The target, a GntR-family transcriptional regulator from Verrucomicrobiota (possibly one domain of it): MLLHLNPQSGLPLYRQMLRQIQERIAGGQLKAGEQLPSVRELSASLGVNPLTVAKVYQLLERDGTVETRRGQGTFVAAGKKPLAPAAQGRLLQPAVDQVVGEALHLGLPLSELQRLIEKTYADKSR

The starting design, a 64-residue minibinder: PKSSDAEFSRIAIRFARIADRLREEGGDPADLRRVLGAFERFVESPDDEAFFREAEAVLREFEQ

A model of the two together, with the target as the first chain:
């Protein structure tokens, strides 16, 4: 599992990890019953302290998002389903409002905003 | 190797749960230091029998 951590963001690494794992589940990239990497594997892959990874998994387990099975590992909880596109859109609405508001203040045409969104999406999808 | 990684994960998550509880409940700072210290020693030498016993003893104490 590849996560995109930014130590310079001012947000603790465990909160970045927590958010990104939850987003992958909401988007359907991690499905119900799917196994997450072990604490040791993820710690080594990301270069983070094992207790940080364990904290993320503990918080996900407390929230009912994952479950740990003795001798087998940690899994996305049964019954987790990706959000429907409309619900995904509602989750993004505050960010969209902010971007559109700034574009209007700058006088940026809608066509230019659309082009920036398309380019950014393409760049981050690679 | 996979069962070893799974057991490590289970122990680590249990330690994280205890640490989280002690922080939230305003537990004795000395207890939190002891829990984190035992986990650090276990992580550094997971095959060390004394550190494993210490980890299990700490987990049993705080989990009831």
């Amino acid at each position: 599992m590849l996560l995109h951590l930014n130590p310079q963001s001012g947000l603790p690494l465990y909160r970045q990890m927590l958010r990104q794992i939850q987003e992958r589940i909401a988007g359907g990239q991690l499905k119900a019953g799917e196994q997450l990497p072990s604490v040791r594997e993820l710690s080594a892959s990301l270069g983070v302290n094992p207790l940080t990874v364990a904290k993320v998994y503990q918080l996900l387990e407390r929230d009912g998002t994952v479950e740990t099975r003795r001798g087998q590992g940690t899994f996305v909880a049964a019954g987790k389903k990706p959000l429907a596109p409309a619900a995904q859109g509602r989750l993004l609405q505050p960010a969209v409002d902010q971007v559109v508001g700034e574009a209007l203040h700058l006088g940026l045409p809608l066509s230019e905003l659309q082009r920036l969104i398309e380019k950014t999406y393409a760049d981050k999808s690679r | 190797p996979k069962s070893s990684d799974a057991e490590f994960s289970r122990i680590a998550i249990r330690f994280a749960r205890i640490a989280d509880r002690l922080r939230e409940e305003g537990g004795d700072p000395a207890d939190l230091r002891r829990v984190l210290g035992a986990f650090e020693r276990f992580v550094e030498s997971p095959d060390d029998e004394a550190f494993f016993r210490e980890a299990e003893a700490v987990l049993r104490e705080f989990e009831q």

The site combined a nonpolar patch (target Val39, Pro50, Leu51, Ala54 and Tyr57) with charged surroundings, including Arg40, Glu61, Arg62 and Arg70. The binder laid its first helix across this surface, while Phe39 reached in from its second. All structures and outcomes here were computed, not measured, with each predicted complex judged at its interface. Every mutation was in the binder, and each variant was compared with the reference, the best design up to that point.

Phe8→Met with Arg17→Asn was expected to reduce affinity sharply. In the starting design, Phe8 rested against target Val39, Arg40 and Pro50, and Arg17 formed a salt bridge with target Glu61. Methionine lacks the broad ring, and asparagine is short and neutral. Either loss could have mattered, but the variant could not be placed reliably on the target.

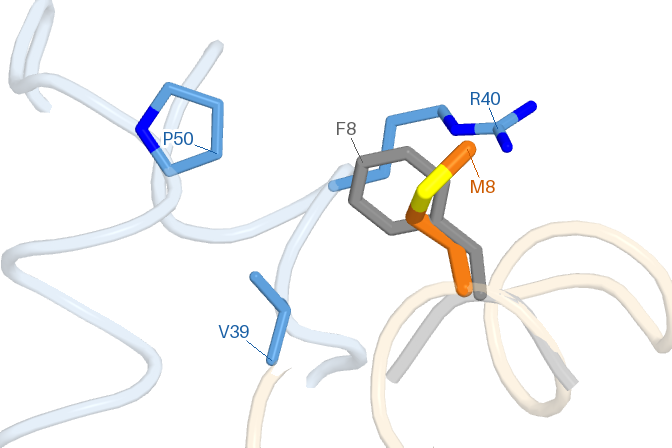
Phe8→Met overlaid on the reference pose near target Val39, Arg40 and Pro50, with the old side chain gray, the new one orange and target residues blue. Throughout, dashed lines are the polar contacts of just the one model drawn; only those that persist from model to model count as bonds in the text.

Ser9→Ala and Ala12→Arg also brought a large expected drop in affinity. Ser9 had donated a hydrogen bond to the backbone of target Val39, which alanine's side chain cannot do. Ala12 lay just off target Val39, Leu51 and Ala54, probably an awkward place for a long, charged residue. No dependable pose emerged to test either explanation.

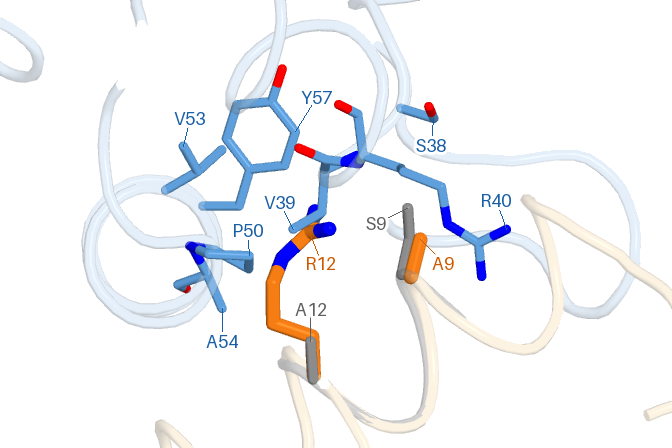
Ser9→Ala and Ala12→Arg overlaid on the reference pose near target Val39, Pro50, Ala54 and Tyr57.

Ser4→Asp together with Phe39→Tyr was expected to reduce affinity. Asp4 gained a backbone hydrogen bond to target Arg40, while Tyr39 kept the contact with target Leu51 and hydrogen-bonded to its backbone. These contacts do not explain the decline, a reminder that extra hydrogen bonds need not improve a design.

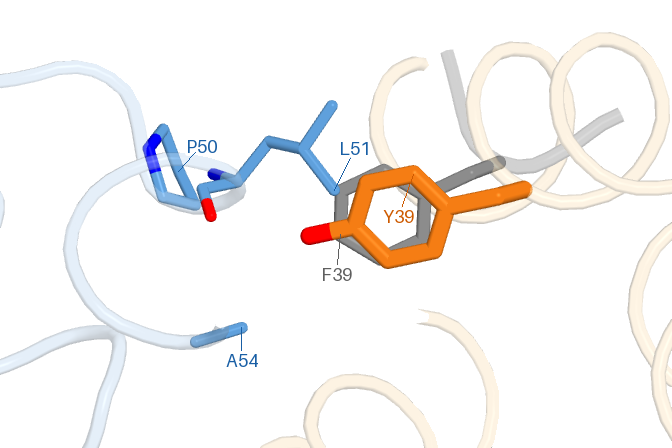
Phe39→Tyr beside target Pro50, Leu51 and Ala54.

Ser9→Thr with Arg10→Tyr was expected to enhance affinity. Thr9 preserved the hydrogen bond to target Val39 while adding a methyl group. Tyr10 lay against target Arg70 as Arg10 had, but without pressing two positive charges together. Binder Glu7 now formed a salt bridge with that arginine, Ser4 made a backbone hydrogen bond to target Arg40, and Ala12 met target Val39. Relief of repulsion was a plausible cause, though threonine may have contributed. Both mutations entered the reference.

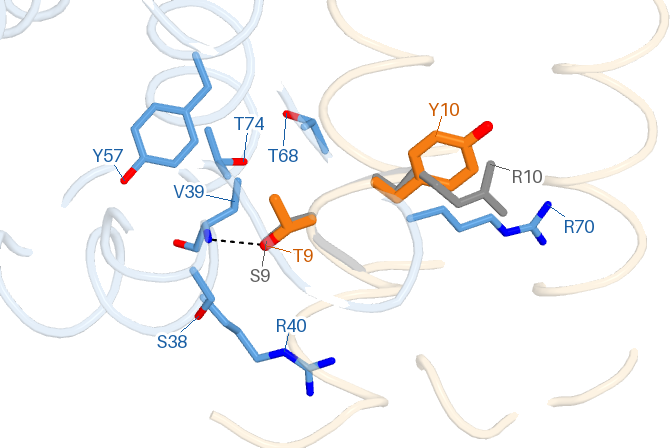
Ser9→Thr and Arg10→Tyr among target Val39, Tyr57, Thr68 and Arg70.

For Ala16→Pro with Glu24→Arg, the expected reduction in affinity was large. Position 16 kept its contact with target Gln58 but lost Ala54, and proline tends to distort a helix. Reversing the charge at 24 removed a salt bridge to target Arg62, and binder Asp20 lost its bridge to the same residue. Either mutation could have been responsible.

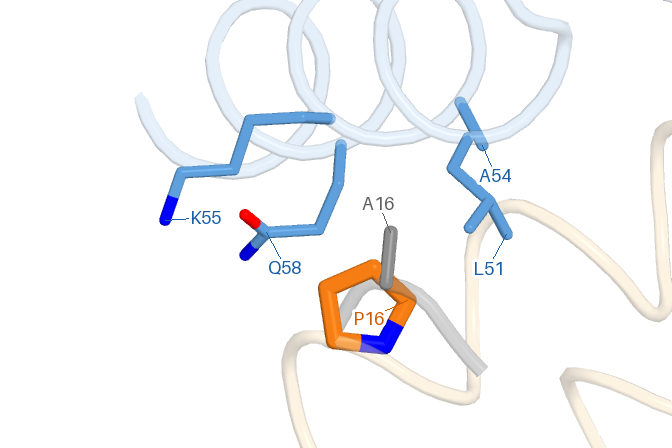
Ala16→Pro near target Ala54, Lys55 and Gln58.

Ile13→Lys combined with Glu24→Ile was expected to weaken binding severely, and gave no trustworthy pose. Ile13 had nestled against target Tyr57, Gln58 and Thr68, where lysine's charge might be costly to bury. Isoleucine at 24, meanwhile, could not pair with target Arg62.

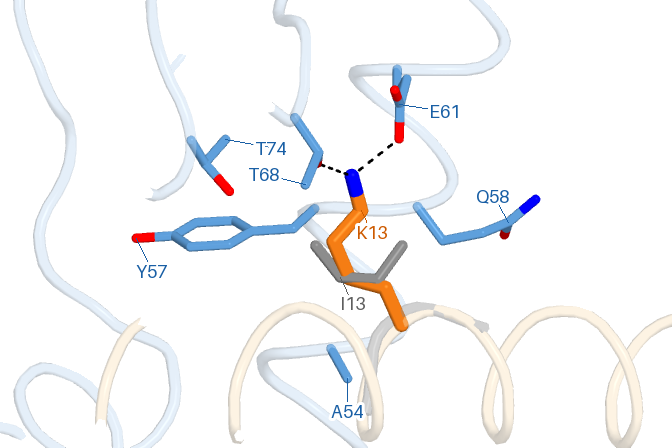
Ile13→Lys near target Tyr57, Gln58 and Thr68.

Val43→Ala, on its own, was expected to enhance affinity. Val43, in the second helix, had only grazed target Pro50, and alanine made no lasting contact. The changes came elsewhere: binder Phe39 reached target Pro50, Ile13 reached Ala54, and Ala16 traded Gln58 for Lys55. The smaller side chain may have let the helices settle more snugly onto the target. This variant became the reference.

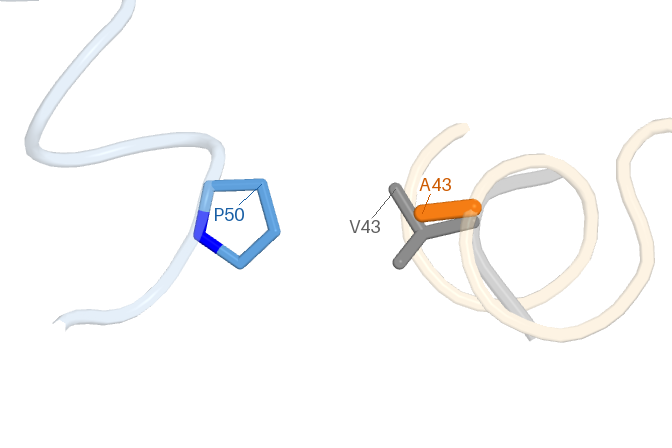
Val43→Ala beside target Pro50.

Ser3→Ala with Phe39→Gln left expected affinity about the same. Ala3 gained a backbone hydrogen bond to target Arg40, while Gln39 kept target Leu51 but let go of Pro50. Binder Asp20 gained a hydrogen bond to target Gln58, and Glu7 lost its bridge to target Arg70. Gains and losses may have cancelled, and the reference stood.

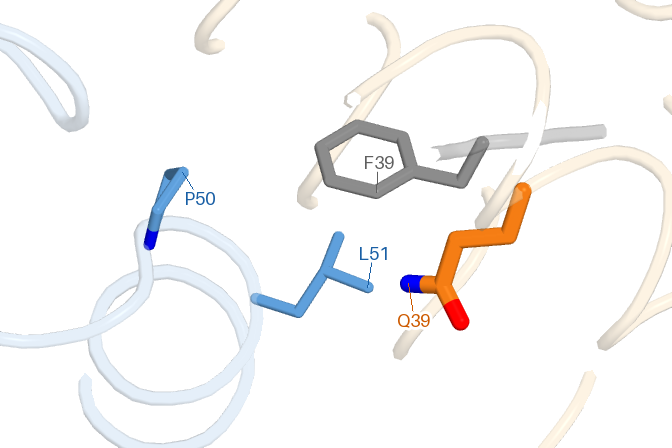
Phe39→Gln beside target Pro50 and Leu51.

Ser3→Val and Asp20→Gly together raised the expected affinity. Ser3 had merely brushed target Gly71, whereas Val3 made a backbone hydrogen bond to target Arg40. Alanine had done the same, so the bond did not require valine. Gly20 gave up the salt bridge to target Arg62, which thus appeared dispensable while binder Glu24 still paired with that arginine. Neither mutation could be credited alone, and both were carried forward.

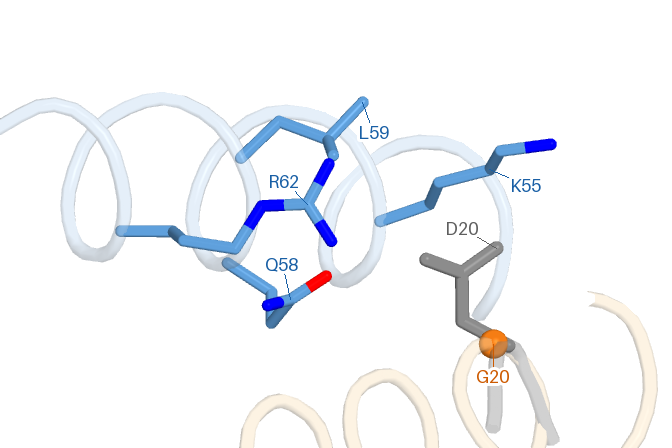
Asp20→Gly near target Lys55, Gln58 and Arg62.

Asp5→Asn with Pro46→Trp was expected to reduce affinity greatly. Asp5 had touched target Ser38 and formed a salt bridge with Arg40. Neutral asparagine lost that bridge and was left with only glancing contacts. Trp46 leaned on target Arg40, which proline had scarcely reached, and the backbone hydrogen bonds from binder residues 3 and 4 disappeared. The lost charge, the added bulk or both may have unsettled this corner.

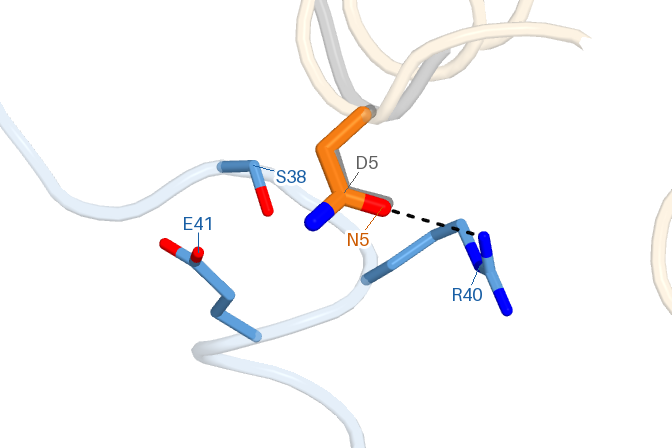
Asp5→Asn near target Ser38, Arg40 and Glu41.

Tyr10→Lys lowered the expected affinity. Lysine touched target Thr68 instead of Arg70, and binder Glu7 lost its salt bridge to that arginine. As a lone mutation, it supported the earlier inference that a positive residue suited this position less well than a neutral ring.

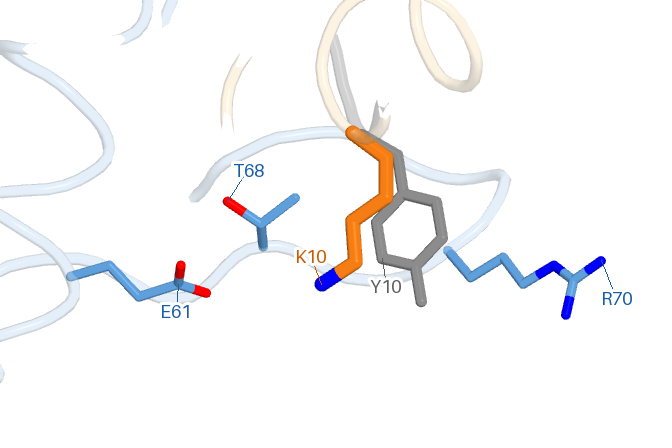
Tyr10→Lys near target Glu61, Thr68 and Arg70.

With Phe8→Pro, expected affinity fell steeply. The contacts with target Val39, Arg40 and Pro50 vanished, the binder shifted, and residues 3 and 4 lost their hydrogen bonds to target Arg40. Proline removed the ring and probably disturbed the helix too, so the cost could not be assigned to packing alone.

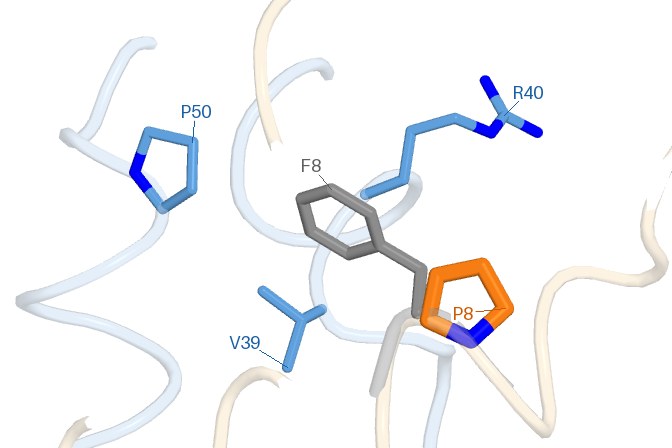
Phe8→Pro near target Val39, Arg40 and Pro50.

Phe8→Leu with Arg17→Ala was expected to reduce affinity. Leucine, though hydrophobic and comfortable in a helix, reached only target Arg40, missing Val39 and Pro50. Ala17 still touched target Gln58 but could not bridge to Glu61, and binder residues 3 and 4 again lost their hydrogen bonds. The pattern suggested a need for the full ring at 8, although the missing salt bridge may have shared the blame.

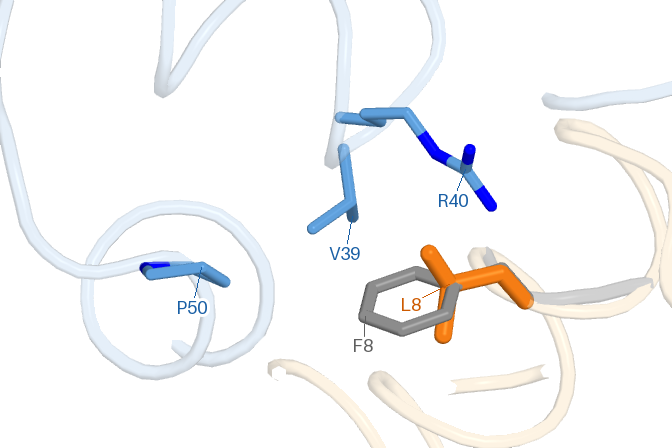
Phe8→Leu near target Val39, Arg40 and Pro50.

Phe39→Ile paired with Pro46→Trp produced a large expected loss of affinity. Ile39 held target Leu51 but not Pro50, Trp46 again lay against target Arg40, and binder Ala12 and Ala16 lost touch with target Val39 and Lys55, respectively. Gln39 had also lost Pro50 without an overall penalty, whereas both tryptophan variants fared badly. That cast suspicion on Trp46, though it was never tested alone.

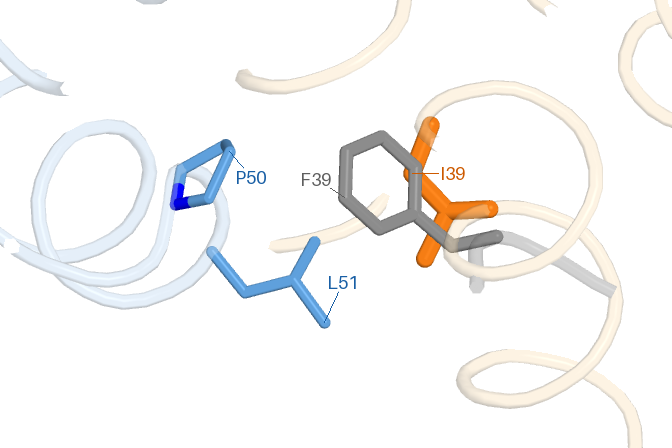
Phe39→Ile beside target Pro50 and Leu51.

Ala6→Arg with Glu7→Gln was expected to weaken binding. Arg6 met target Gly71 and Gln72 just as alanine had, while neutral Gln7 lost the salt bridge to target Arg70. Removing a negative charge and adding a positive one near that arginine probably made the pairing less favorable.

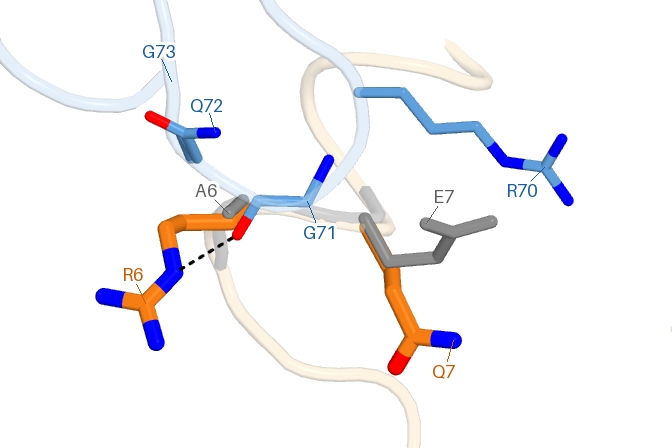
Ala6→Arg and Glu7→Gln along target Arg70, Gly71, Gln72 and Gly73.

Tyr10→Trp made little difference to expected affinity. The larger ring stayed against target Arg70 and also reached Thr68, but the extra contact brought no evident benefit. Tyrosine remained in the reference.

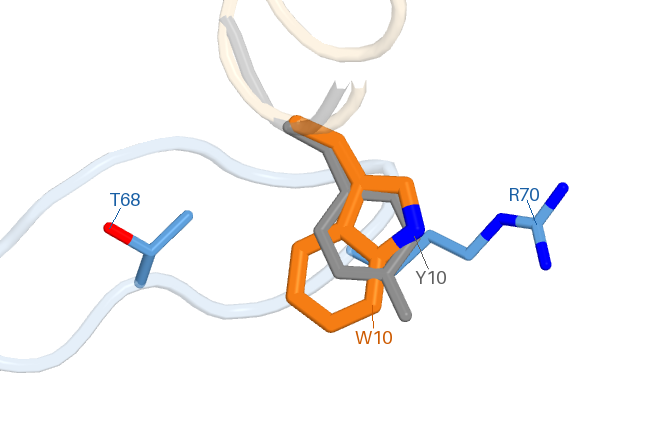
Tyr10→Trp beside target Thr68 and Arg70.

Under Tyr10→Phe, expected affinity was likewise essentially unchanged. Phenylalanine lay against target Arg70 as tyrosine did, so the hydroxyl seemed unnecessary. All three aromatics offer an uncharged face for an arginine to rest on, which may explain their equivalence. The reference again kept tyrosine.

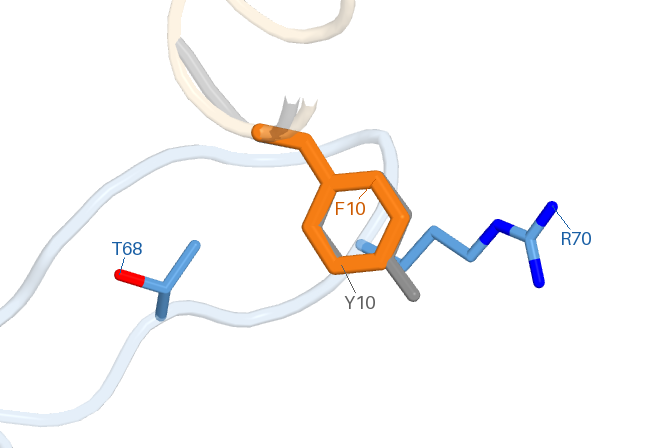
Tyr10→Phe beside target Thr68 and Arg70.

Thr9→Ala with Glu24→Val was expected to reduce affinity drastically, and the binder could not be positioned with any certainty. Alanine removed the hydroxyl that bonded to the backbone of target Val39, and valine removed the remaining acidic partner of target Arg62. Every variant lacking either feature had fared very badly, but always with a second mutation present.

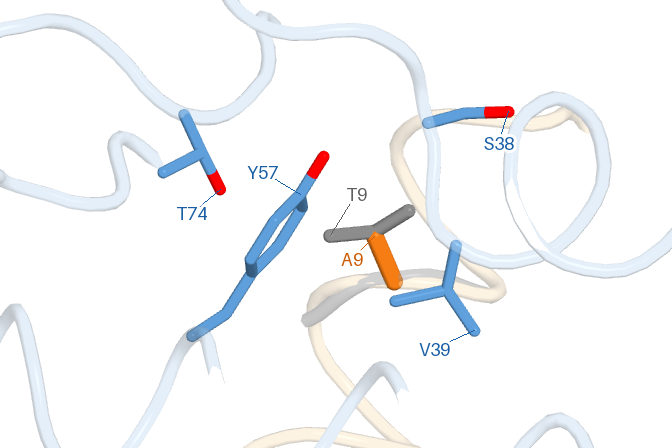
Thr9→Ala overlaid on the reference pose near target Ser38, Val39, Tyr57 and Thr74.

The best design overall carried Ser3→Val, Ser9→Thr, Arg10→Tyr, Asp20→Gly and Val43→Ala. Its interface was predicted with confidence, and its expected affinity was far above that of the starting design.

Its sequence: PKVSDAEFTYIAIRFARIAGRLREEGGDPADLRRVLGAFERFAESPDDEAFFREAEAVLREFEQ

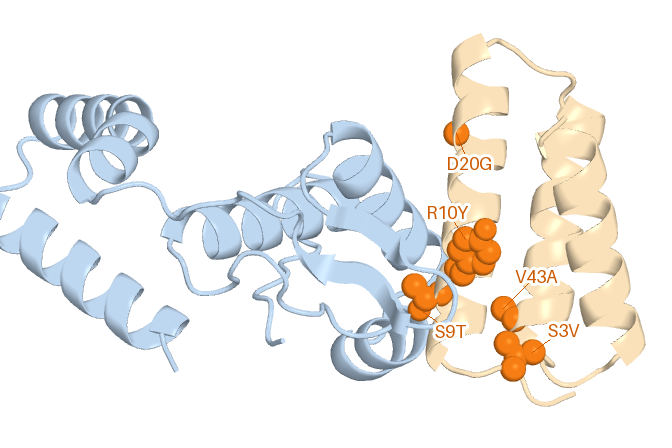
The whole final complex, with the target pale blue, the binder pale orange and the side chains that differ from the start as orange spheres.

For this target, the predictions favor an interface carried mainly by the binder's first helix. They favor phenylalanine at 8 against target Val39, Arg40 and Pro50, a small hydroxyl-bearing residue at 9 for the Val39 backbone, and any of the three aromatics at 10 against target Arg70. Further along, they favor small residues at 12 and 16 and a hydrophobic one at 13. Around this core, they favor complementary charges: acids at 5, 7 and 24 for target Arg40, Arg70 and Arg62, and arginine at 17 for target Glu61. On the second helix, they favor alanine over valine at 43, with phenylalanine at 39 covering target Pro50 and Leu51, although glutamine was tolerated in one pairing.

The predictions argue against positive charge near target Arg70, proline within the first helix, long charged residues at 12 or 13, and tryptophan at 46. The evidence is firmest at positions 8, 10 and 43, which were mutated alone; the other preferences are inferred from paired mutations.